User: How does this starting nanobody sit on its target, a CoA-binding domain-containing protein?

Target: MQNPTQDTMRELLENAKSIAVVGLSDKEDRTSFQIAKAMQQEGYKIIPVNPTVDEVLGEKSYNTLAEVEESIDIINVFRRPEHLVEVAEDALNTNCKVFWAQQGIVNEEADELLKENEFTVIMDSCIKVVHAVTVGK

Nanobody: EVQLVESGGGLVQAGGSLRLSCAASGFTVRLNLVGWYRQAPGKQRVVVASILGSRPPDYPDSVKGRFTISRDNAKNTVYLQMNSLKPEDTAVYYCAKVLRLPNGEKTHWGQGTQVTVSS

The two are predicted to dock like this:
């Protein structure tokens, strides 16, 4: 699998207003929390998706992507690679077409499924870092 | 080119069973949202079953427990097993590939197969 160009990722971030964060922890020392908080500080609406928590960063947490009634512009994923196909299948039941797995997270089967369904797929990439070097410049 | 070809419709007595087949080409049924829809005379086309990946199939209450969607990935074919058929199940049944988009849905339809349930 191959990520989009930096220009493409910049455009996705410039046009997005909401980010659903799958696997967002409520523990402040976790990478998912720190990255989601940073993106919230940049003005994005954070939509937590984690069945083990009720609220994160002042936002209601949903059990699944399918339960999200709000518009989702980017699905950002903090789940181990072996769980990524399940998350990708959930993503297909939304109107969102941007799937962004965090640095260190890659799954070729999920990539195949998502691209067959016209998703723009980003994996092994930190959304905060890409935002800083594109939109933040 | 995306194509879906339904077969297996016909006339059946109430309480009977039918199995519909949908042979797909131009896409992989395993990797797509595929559903069965039906349209009764004078009514809108409505979903009666859908299947995606490893998720449990989805059914409306009107057919839940009586209809079963399945697929054979090797044959790139989707099936609808219809049991305990009632006259109100009489309709043209369509197989469809559904792609959800930010501003709606894009659906590819088959030609349909007639199911008629007599009392």
């Amino acid at each position: 699998m191959q990520n989009p160009t930096q220009d493409t990722m910049r455009e996705l971030l410039e046009n997005a207003k909401s980010i659903a964060v799958v696997g967002l922890s409520d523990k402040e020392d976790r990478t998912s929390f720190q990255i989601a908080k940073a993106m919230q500080q940049e003005g994005y609406k954070i939509i937590p998706v984690n069945p083990t928590v009720d609220e994160v960063l002042g936002e209601k947490s949903y059990n699944t992507l399918a339960e999200v009634e709000e518009s989702i512009d980017i699905i950002n994923v903090f789940r181990r690679p072996e769980h990524l196909v399940e998350v990708a299948e959930d993503a297909l039941n939304t109107n969102c077409k941007v799937f962004w797995a965090q640095q260190g997270i890659v799954n070729e089967e999920a990539d195949e499924l998502l691209k067959e369904n016209e998703f723009t797929v980003i994996m092994d990439s930190c959304i905060k870092v890409v935002h800083a070097v594109t939109v933040g410049k | 080119e995306v194509q879906l070809v339904e077969s297996g419709g016909g006339l059946v007595q109430a309480g009977g069973s039918l199995r519909l087949s949908c042979a797909a080409s131009g896409f992989t049924v395993r990797l797509n949202l595929v559903g069965w829809y039906r349209q009764a005379p004078g009514k809108q086309r409505v979903v009666v079953a859908s299947i995606l990946g490893s998720r449990p199939p989805d059914y409306p209450d009107s057919v839940k427990g009586r209809f079963t969607i399945s697929r054979d990935n090797a044959k790139n074919t989707v099936y609808l097993q219809m049991n305990s058929l009632k006259p109100e199940d009489t309709a043209v049944y369509y197989c469809a590939k559904v792609l959800r988009l930010p501003n709606g849905e894009k659906t590819h339809w088959g030609q349909g197969t007639q199911v008629t349930v007599s009392s």

Advisor: It covers a largely helical, acidic patch. Numbering runs sequentially along each chain, not by an antibody scheme. In CDR1, R30 forms a salt bridge with target E112, L31 rests against target E112, L113 and E116, and N32 hydrogen-bonds to E116. In CDR2, L52, S54 and R55 meet target L92, E89 and D90. CDR3 reaches target N93, N95, K97, N117 and E118. All structures and binding effects here are computed, not measured.

User: With N32→Y, would the binder hold the target more firmly?

Advisor: No, less firmly, by prediction. The asparagine hydrogen-bonds to target E116, whereas the mutant has no reliable pose. The ring may be too bulky here.

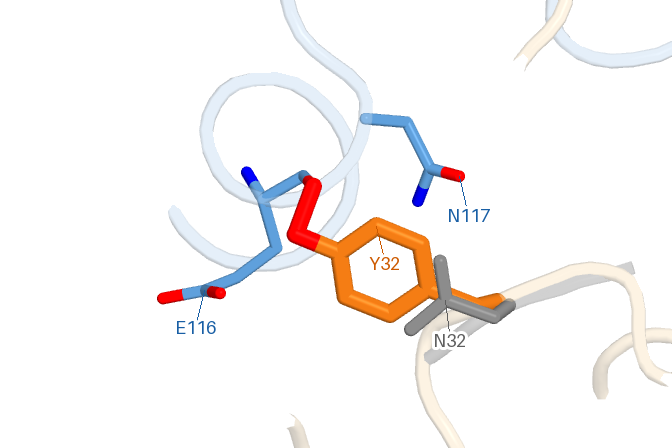
N32→Y beside target E116 and N117, with the old side chain gray, the new one orange and target residues blue. Only one of the repeated predictions is pictured each time, with dashes for its possible hydrogen bonds; the discussion ignores those that don't recur across predictions.

User: Is L101→D favourable or unfavourable for binding?

Advisor: It is predicted to be unfavourable. Binder L101 bonds to target N95 through its backbone, which aspartate could also do, yet the mutant's placement is uncertain. A negative charge may suit this acidic surface poorly.

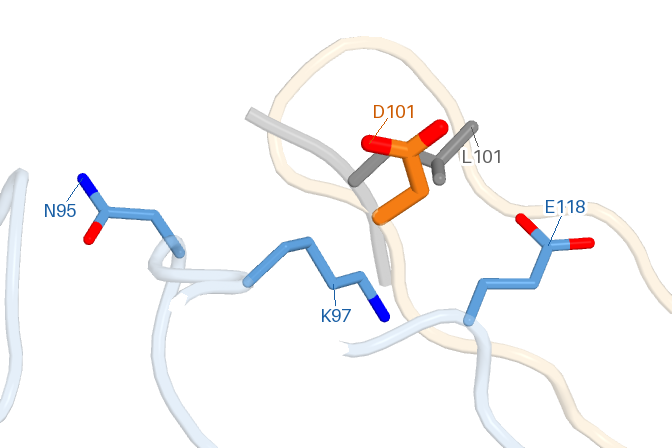
L101→D with target N95, K97 and E118.

User: Is the S54→G mutant a stronger binder?

Advisor: No, it is modelled as weaker. Serine hydrogen-bonds to target E89 through both backbone and side chain. With glycine no clear pose emerges, perhaps because CDR2 becomes too flexible.

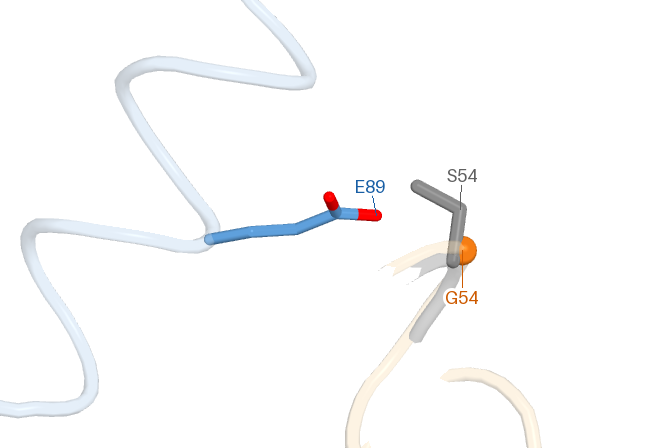
S54→G with target E89.

User: Could F27→K + L31→N + L101→Q cost the binder some grip?

Advisor: Yes, the predicted grip loosens. Originally F27 grazes target E116, L31 lies against that same helix, and L101 bonds to target N95. Three hydrophobic side chains turn polar together and the mutant cannot be placed reliably, so none takes the blame alone.

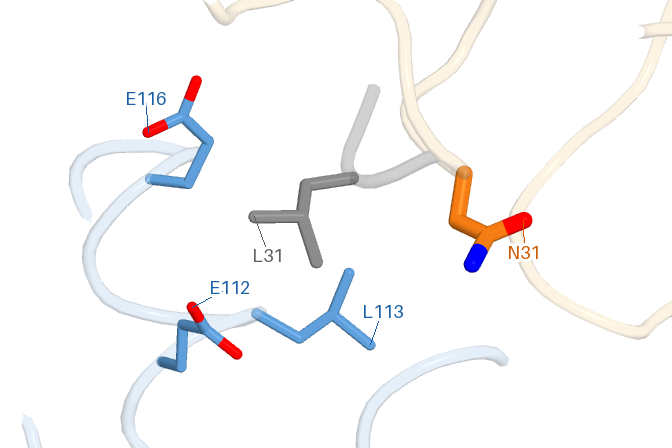
L31→N laid onto the earlier pose, with target E112, L113 and E116.

User: Would R30→N + L31→K give a firmer hold?

Advisor: No, a less firm hold is expected. Asparagine cannot replace the salt bridge to target E112, and lysine puts a charge where leucine meets target L113. Either could matter, but there is no dependable pose to inspect. The starting design remains the incumbent.

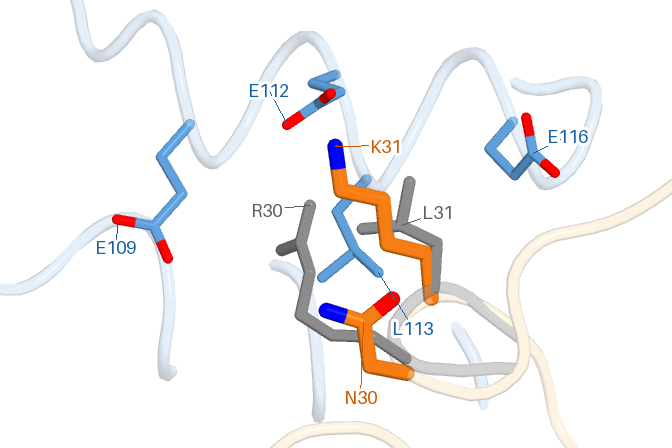
R30→N + L31→K laid onto the earlier pose, with target E109, E112, L113 and E116.

User: Is G53→F + R55→K favourable or unfavourable?

Advisor: Strongly favourable in the prediction, and both mutations enter the incumbent. Glycine only brushes target E89, while phenylalanine lies against target V85, E109 and L113. K55 still leans on E89 but lacks arginine's salt bridge to target D90, and binder L101 loses its bond to target N95. Covering a partly hydrophobic patch plausibly outweighs those losses, though neither mutation is tested alone.

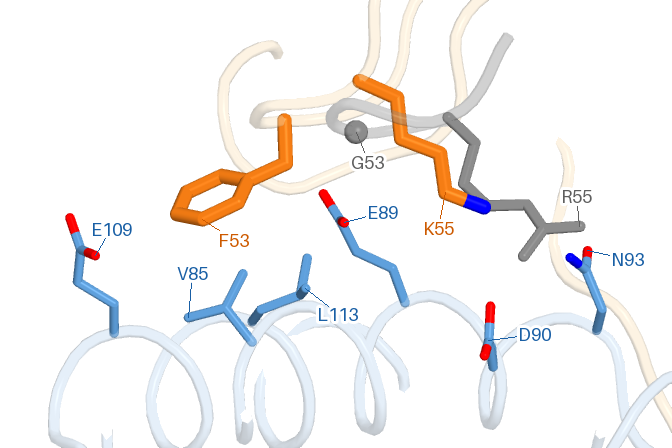
G53→F + R55→K with target V85, E89, D90, E109 and L113.

User: Does L52→F + F53→L + E105→L make a stronger binder?

Advisor: No, a far weaker one, as computed. In the incumbent, L52 touches target L92, F53 covers target V85 and L113, and E105 has no lasting contact. The mutant finds no convincing pose. Shape may matter as well as hydrophobicity, but the three effects cannot be separated.

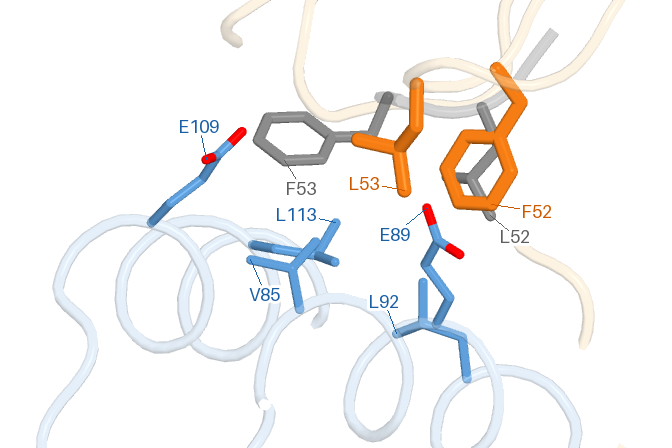
L52→F + F53→L with target V85, L92, E109 and L113.

User: Could R30→Y loosen the grip?

Advisor: Yes, the modelled grip loosens greatly. Arginine pairs with target E112, and with neutral tyrosine the whole pose becomes uncertain. That suggests the salt bridge is an anchor.

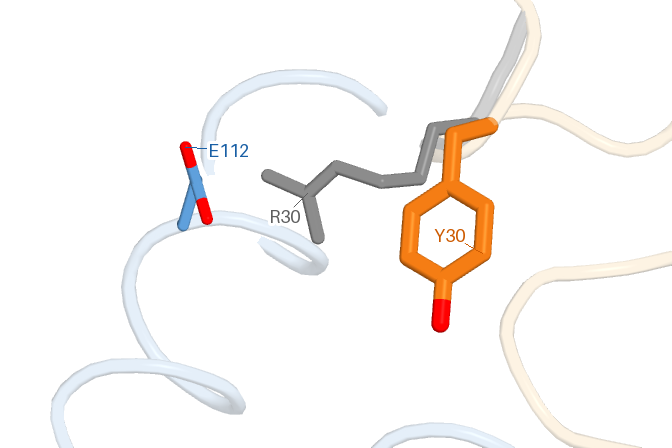
R30→Y laid onto the earlier pose, with target E112.

User: With K55→H, would the binder hold on more firmly?

Advisor: No, it is predicted to hold less firmly. Both side chains rest on target E89, so the contacts do not explain the drop. Histidine, shorter and mostly neutral, may complement the acidic surroundings less well.

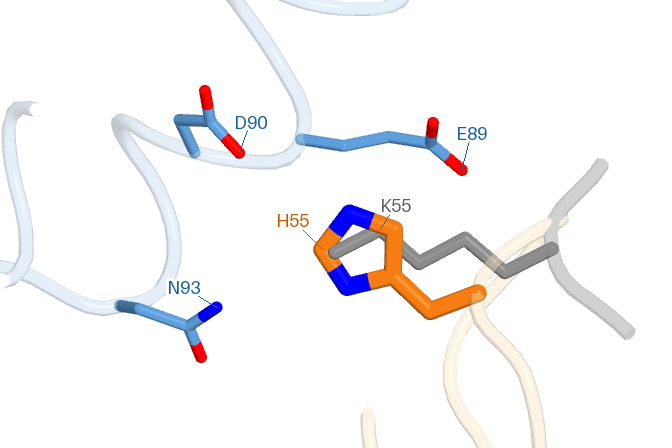
K55→H with target E89, D90 and N93.

User: Does N32→R + K55→H + P102→N favour or disfavour binding?

Advisor: It strongly disfavours predicted binding. The incumbent's residues respectively bond to target E116, lean on E89 and skim N95; the mutant has no trustworthy placement. K55→H already hurts alone, and the other mutations probably add to the damage.

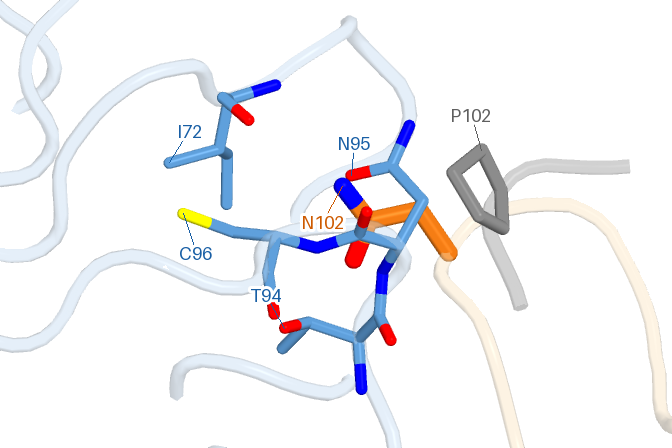
P102→N laid onto the earlier pose, with target I72, T94, N95 and C96.

User: Is the T28→H + N32→Y + F53→K mutant stronger?

Advisor: No, it is expected to be much weaker. Binder N32 and the backbone of T28 both bond to target E116, while F53 covers target V85 and L113. The mutant's contacts are unresolved. Tyrosine at 32 hurts the starting design too, and lysine may replace the ring at 53 poorly.

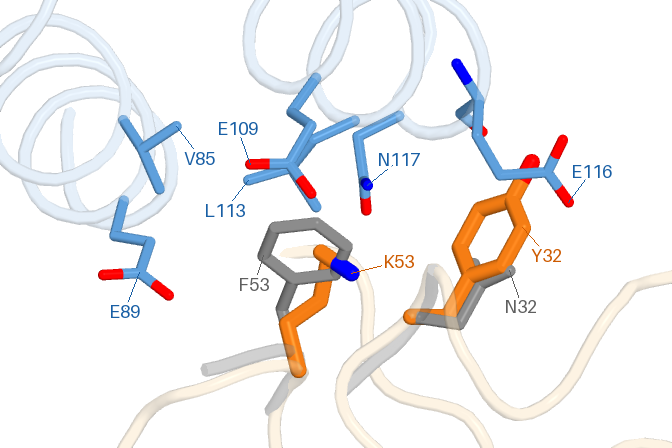
N32→Y + F53→K laid onto the earlier pose, with target V85, E109, L113 and E116.

User: Could L99→Y cost some grip?

Advisor: Yes, the computed grip loosens. Tyrosine keeps leucine's packing against target N117 and E118, and adds hydrogen bonds to E118 and the backbone of N117. The contacts leave the loss unexplained, although new hydrogen bonds need not repay the cost of displacing water.

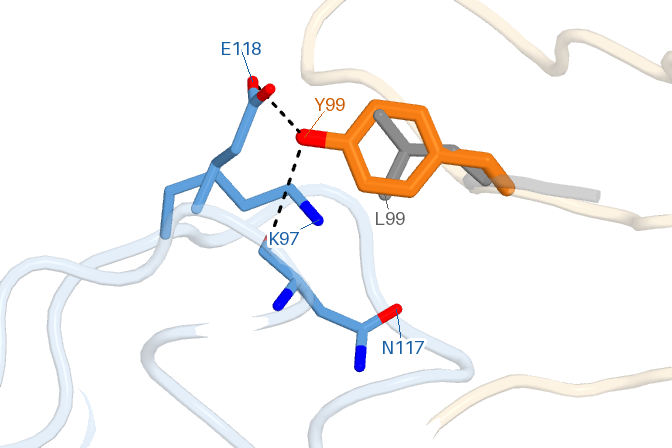
L99→Y with target K97, N117 and E118.

User: Would S54→T make the hold firmer?

Advisor: Yes, firmer by prediction, and T54 joins the incumbent. Threonine makes the same backbone and side-chain hydrogen bonds to target E89, so those do not account for the gain. Its branched side chain may steady the loop.

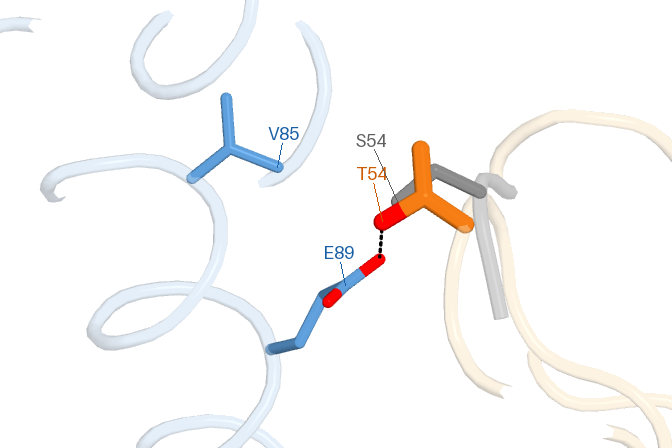
S54→T with target V85 and E89.

User: Is F53→Y + T54→S + K55→R favourable or unfavourable?

Advisor: Neither; it looks neutral in the prediction, so the incumbent stays. Y53 keeps the ring's packing and adds a hydrogen bond to target E109, while S54 retains the bonds to target E89. Incumbent K55 by now forms a salt bridge with target D90; arginine bridges both E89 and D90 and bonds to the backbone of target E86. Binder L101 also regains target N95. Giving up threonine may offset these additions.

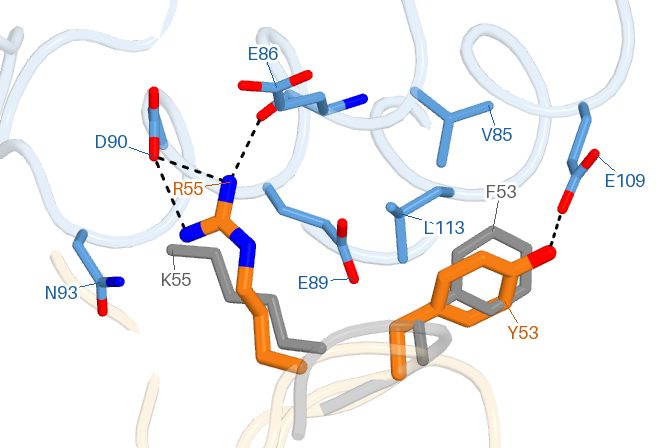
F53→Y + K55→R with target V85, E86, E89, D90, E109 and L113.

User: Is N32→I + R100→N + P102→L a stronger binder?

Advisor: No, it is modelled as weaker. I32 touches target E116 without a hydrogen bond. N100 bonds to target N95 but gives up arginine's contacts with target N93 and K97, and position 102 shifts from K97 to N93. The reduced contact at 100 is one possible cause.

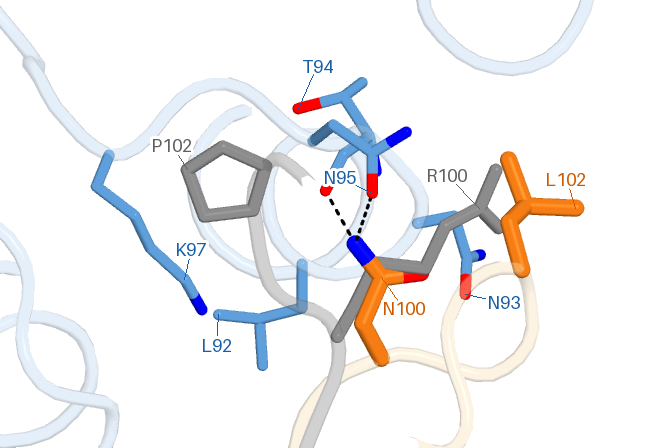
R100→N + P102→L with target N93, N95 and K97.

User: Could K55→R + D58→N + R100→Y cost the binder some grip?

Advisor: No, the predicted grip tightens, and all three enter the incumbent. R55 keeps the salt bridge to target D90, trades a backbone bond to target E89 for a salt bridge, and reaches the backbone of target E86. Y100 loses arginine's hydrogen bond to target N93 but still lies along N93 and N95, its backbone bonded to target K97. Binder L101 and G104 gain backbone bonds to N95. Position 58 makes no stable contact either way, though losing a negative charge might help. No single mutation can be credited.

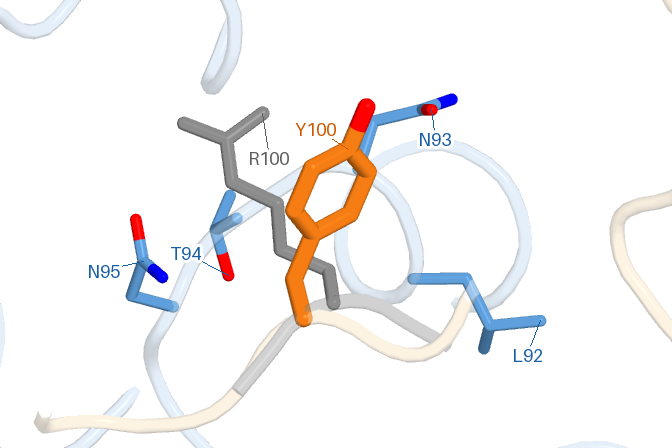
R100→Y with target L92, N93, T94 and N95.

User: With T54→A, would the binder hold more firmly?

Advisor: No, about as firmly as before, by prediction, so T54 stays. Alanine loses the side-chain hydrogen bond to target E89 but keeps the backbone one, suggesting the hydroxyl is dispensable in this design.

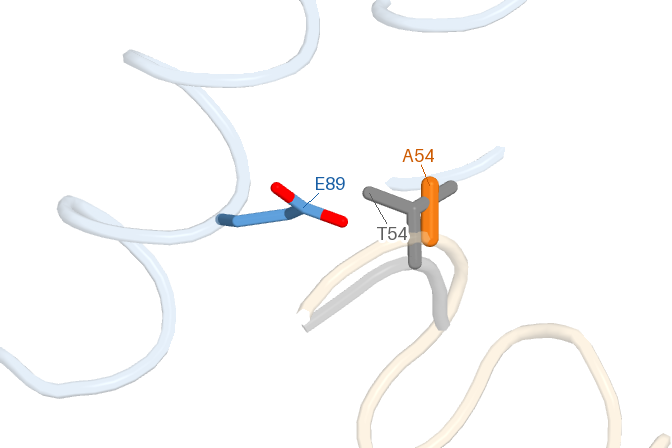
T54→A with target E89.

User: Is N32→S favourable or unfavourable?

Advisor: Favourable, as computed, and S32 joins the incumbent. Serine gives up the hydrogen bond to target E116 and only brushes E116 and N117, while binder K106 gains a salt bridge with target E118. A smaller residue may let the loops settle more comfortably.

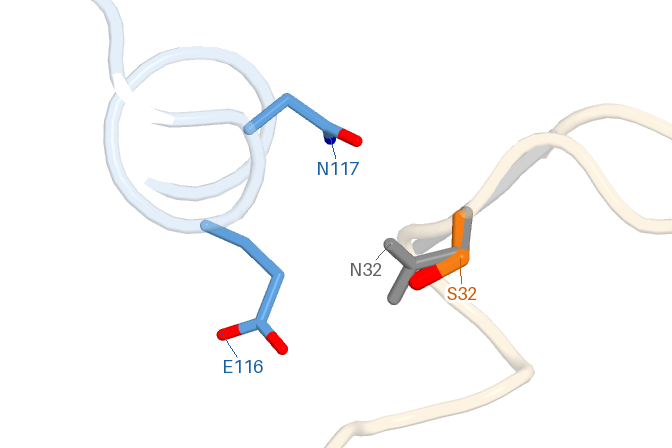
N32→S with target E116 and N117.

User: Which design comes out best overall?

Advisor: The one carrying N32→S + G53→F + S54→T + D58→N + R100→Y, with position 55 back at its original arginine. It is predicted to bind far better than the start, with a confidently modelled interface.

Final design: EVQLVESGGGLVQAGGSLRLSCAASGFTVRLSLVGWYRQAPGKQRVVVASILFTRPPNYPDSVKGRFTISRDNAKNTVYLQMNSLKPEDTAVYYCAKVLYLPNGEKTHWGQGTQVTVSS

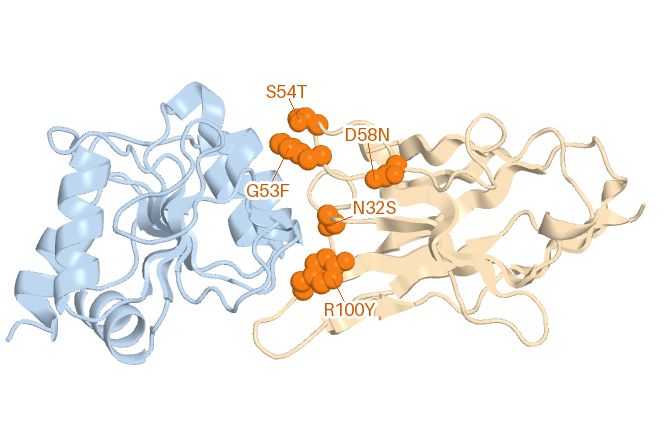
The whole final complex, with the target pale blue, the binder pale orange and side chains that differ from the start as orange spheres.

User: What does this target want from a binder?

Advisor: The predictions favour long, positive side chains facing its acids: binder R30 against target E112, and arginine or lysine at 55 against target E89 and D90. The best designs also put an aromatic ring at 53 over target V85, E109 and L113, although that evidence comes from combined mutations.

Binder leucines 31, 52 and 99 supply packing around target L113, L92 and N117 respectively. In CDR3, a large residue at 100, tyrosine or arginine, lies along target N93 and N95, supported by backbone hydrogen bonds and by binder K106 pairing with target E118. Position 32 does best with small serine. Position 54 bonds to target E89 through its backbone and accepts threonine or alanine.

The predictions argue against bulk at binder position 32, glycine at 54, histidine at 55, aspartate at 101 and tyrosine at 30 or 99. They favour fit and complementary charge over simply adding hydrogen bonds.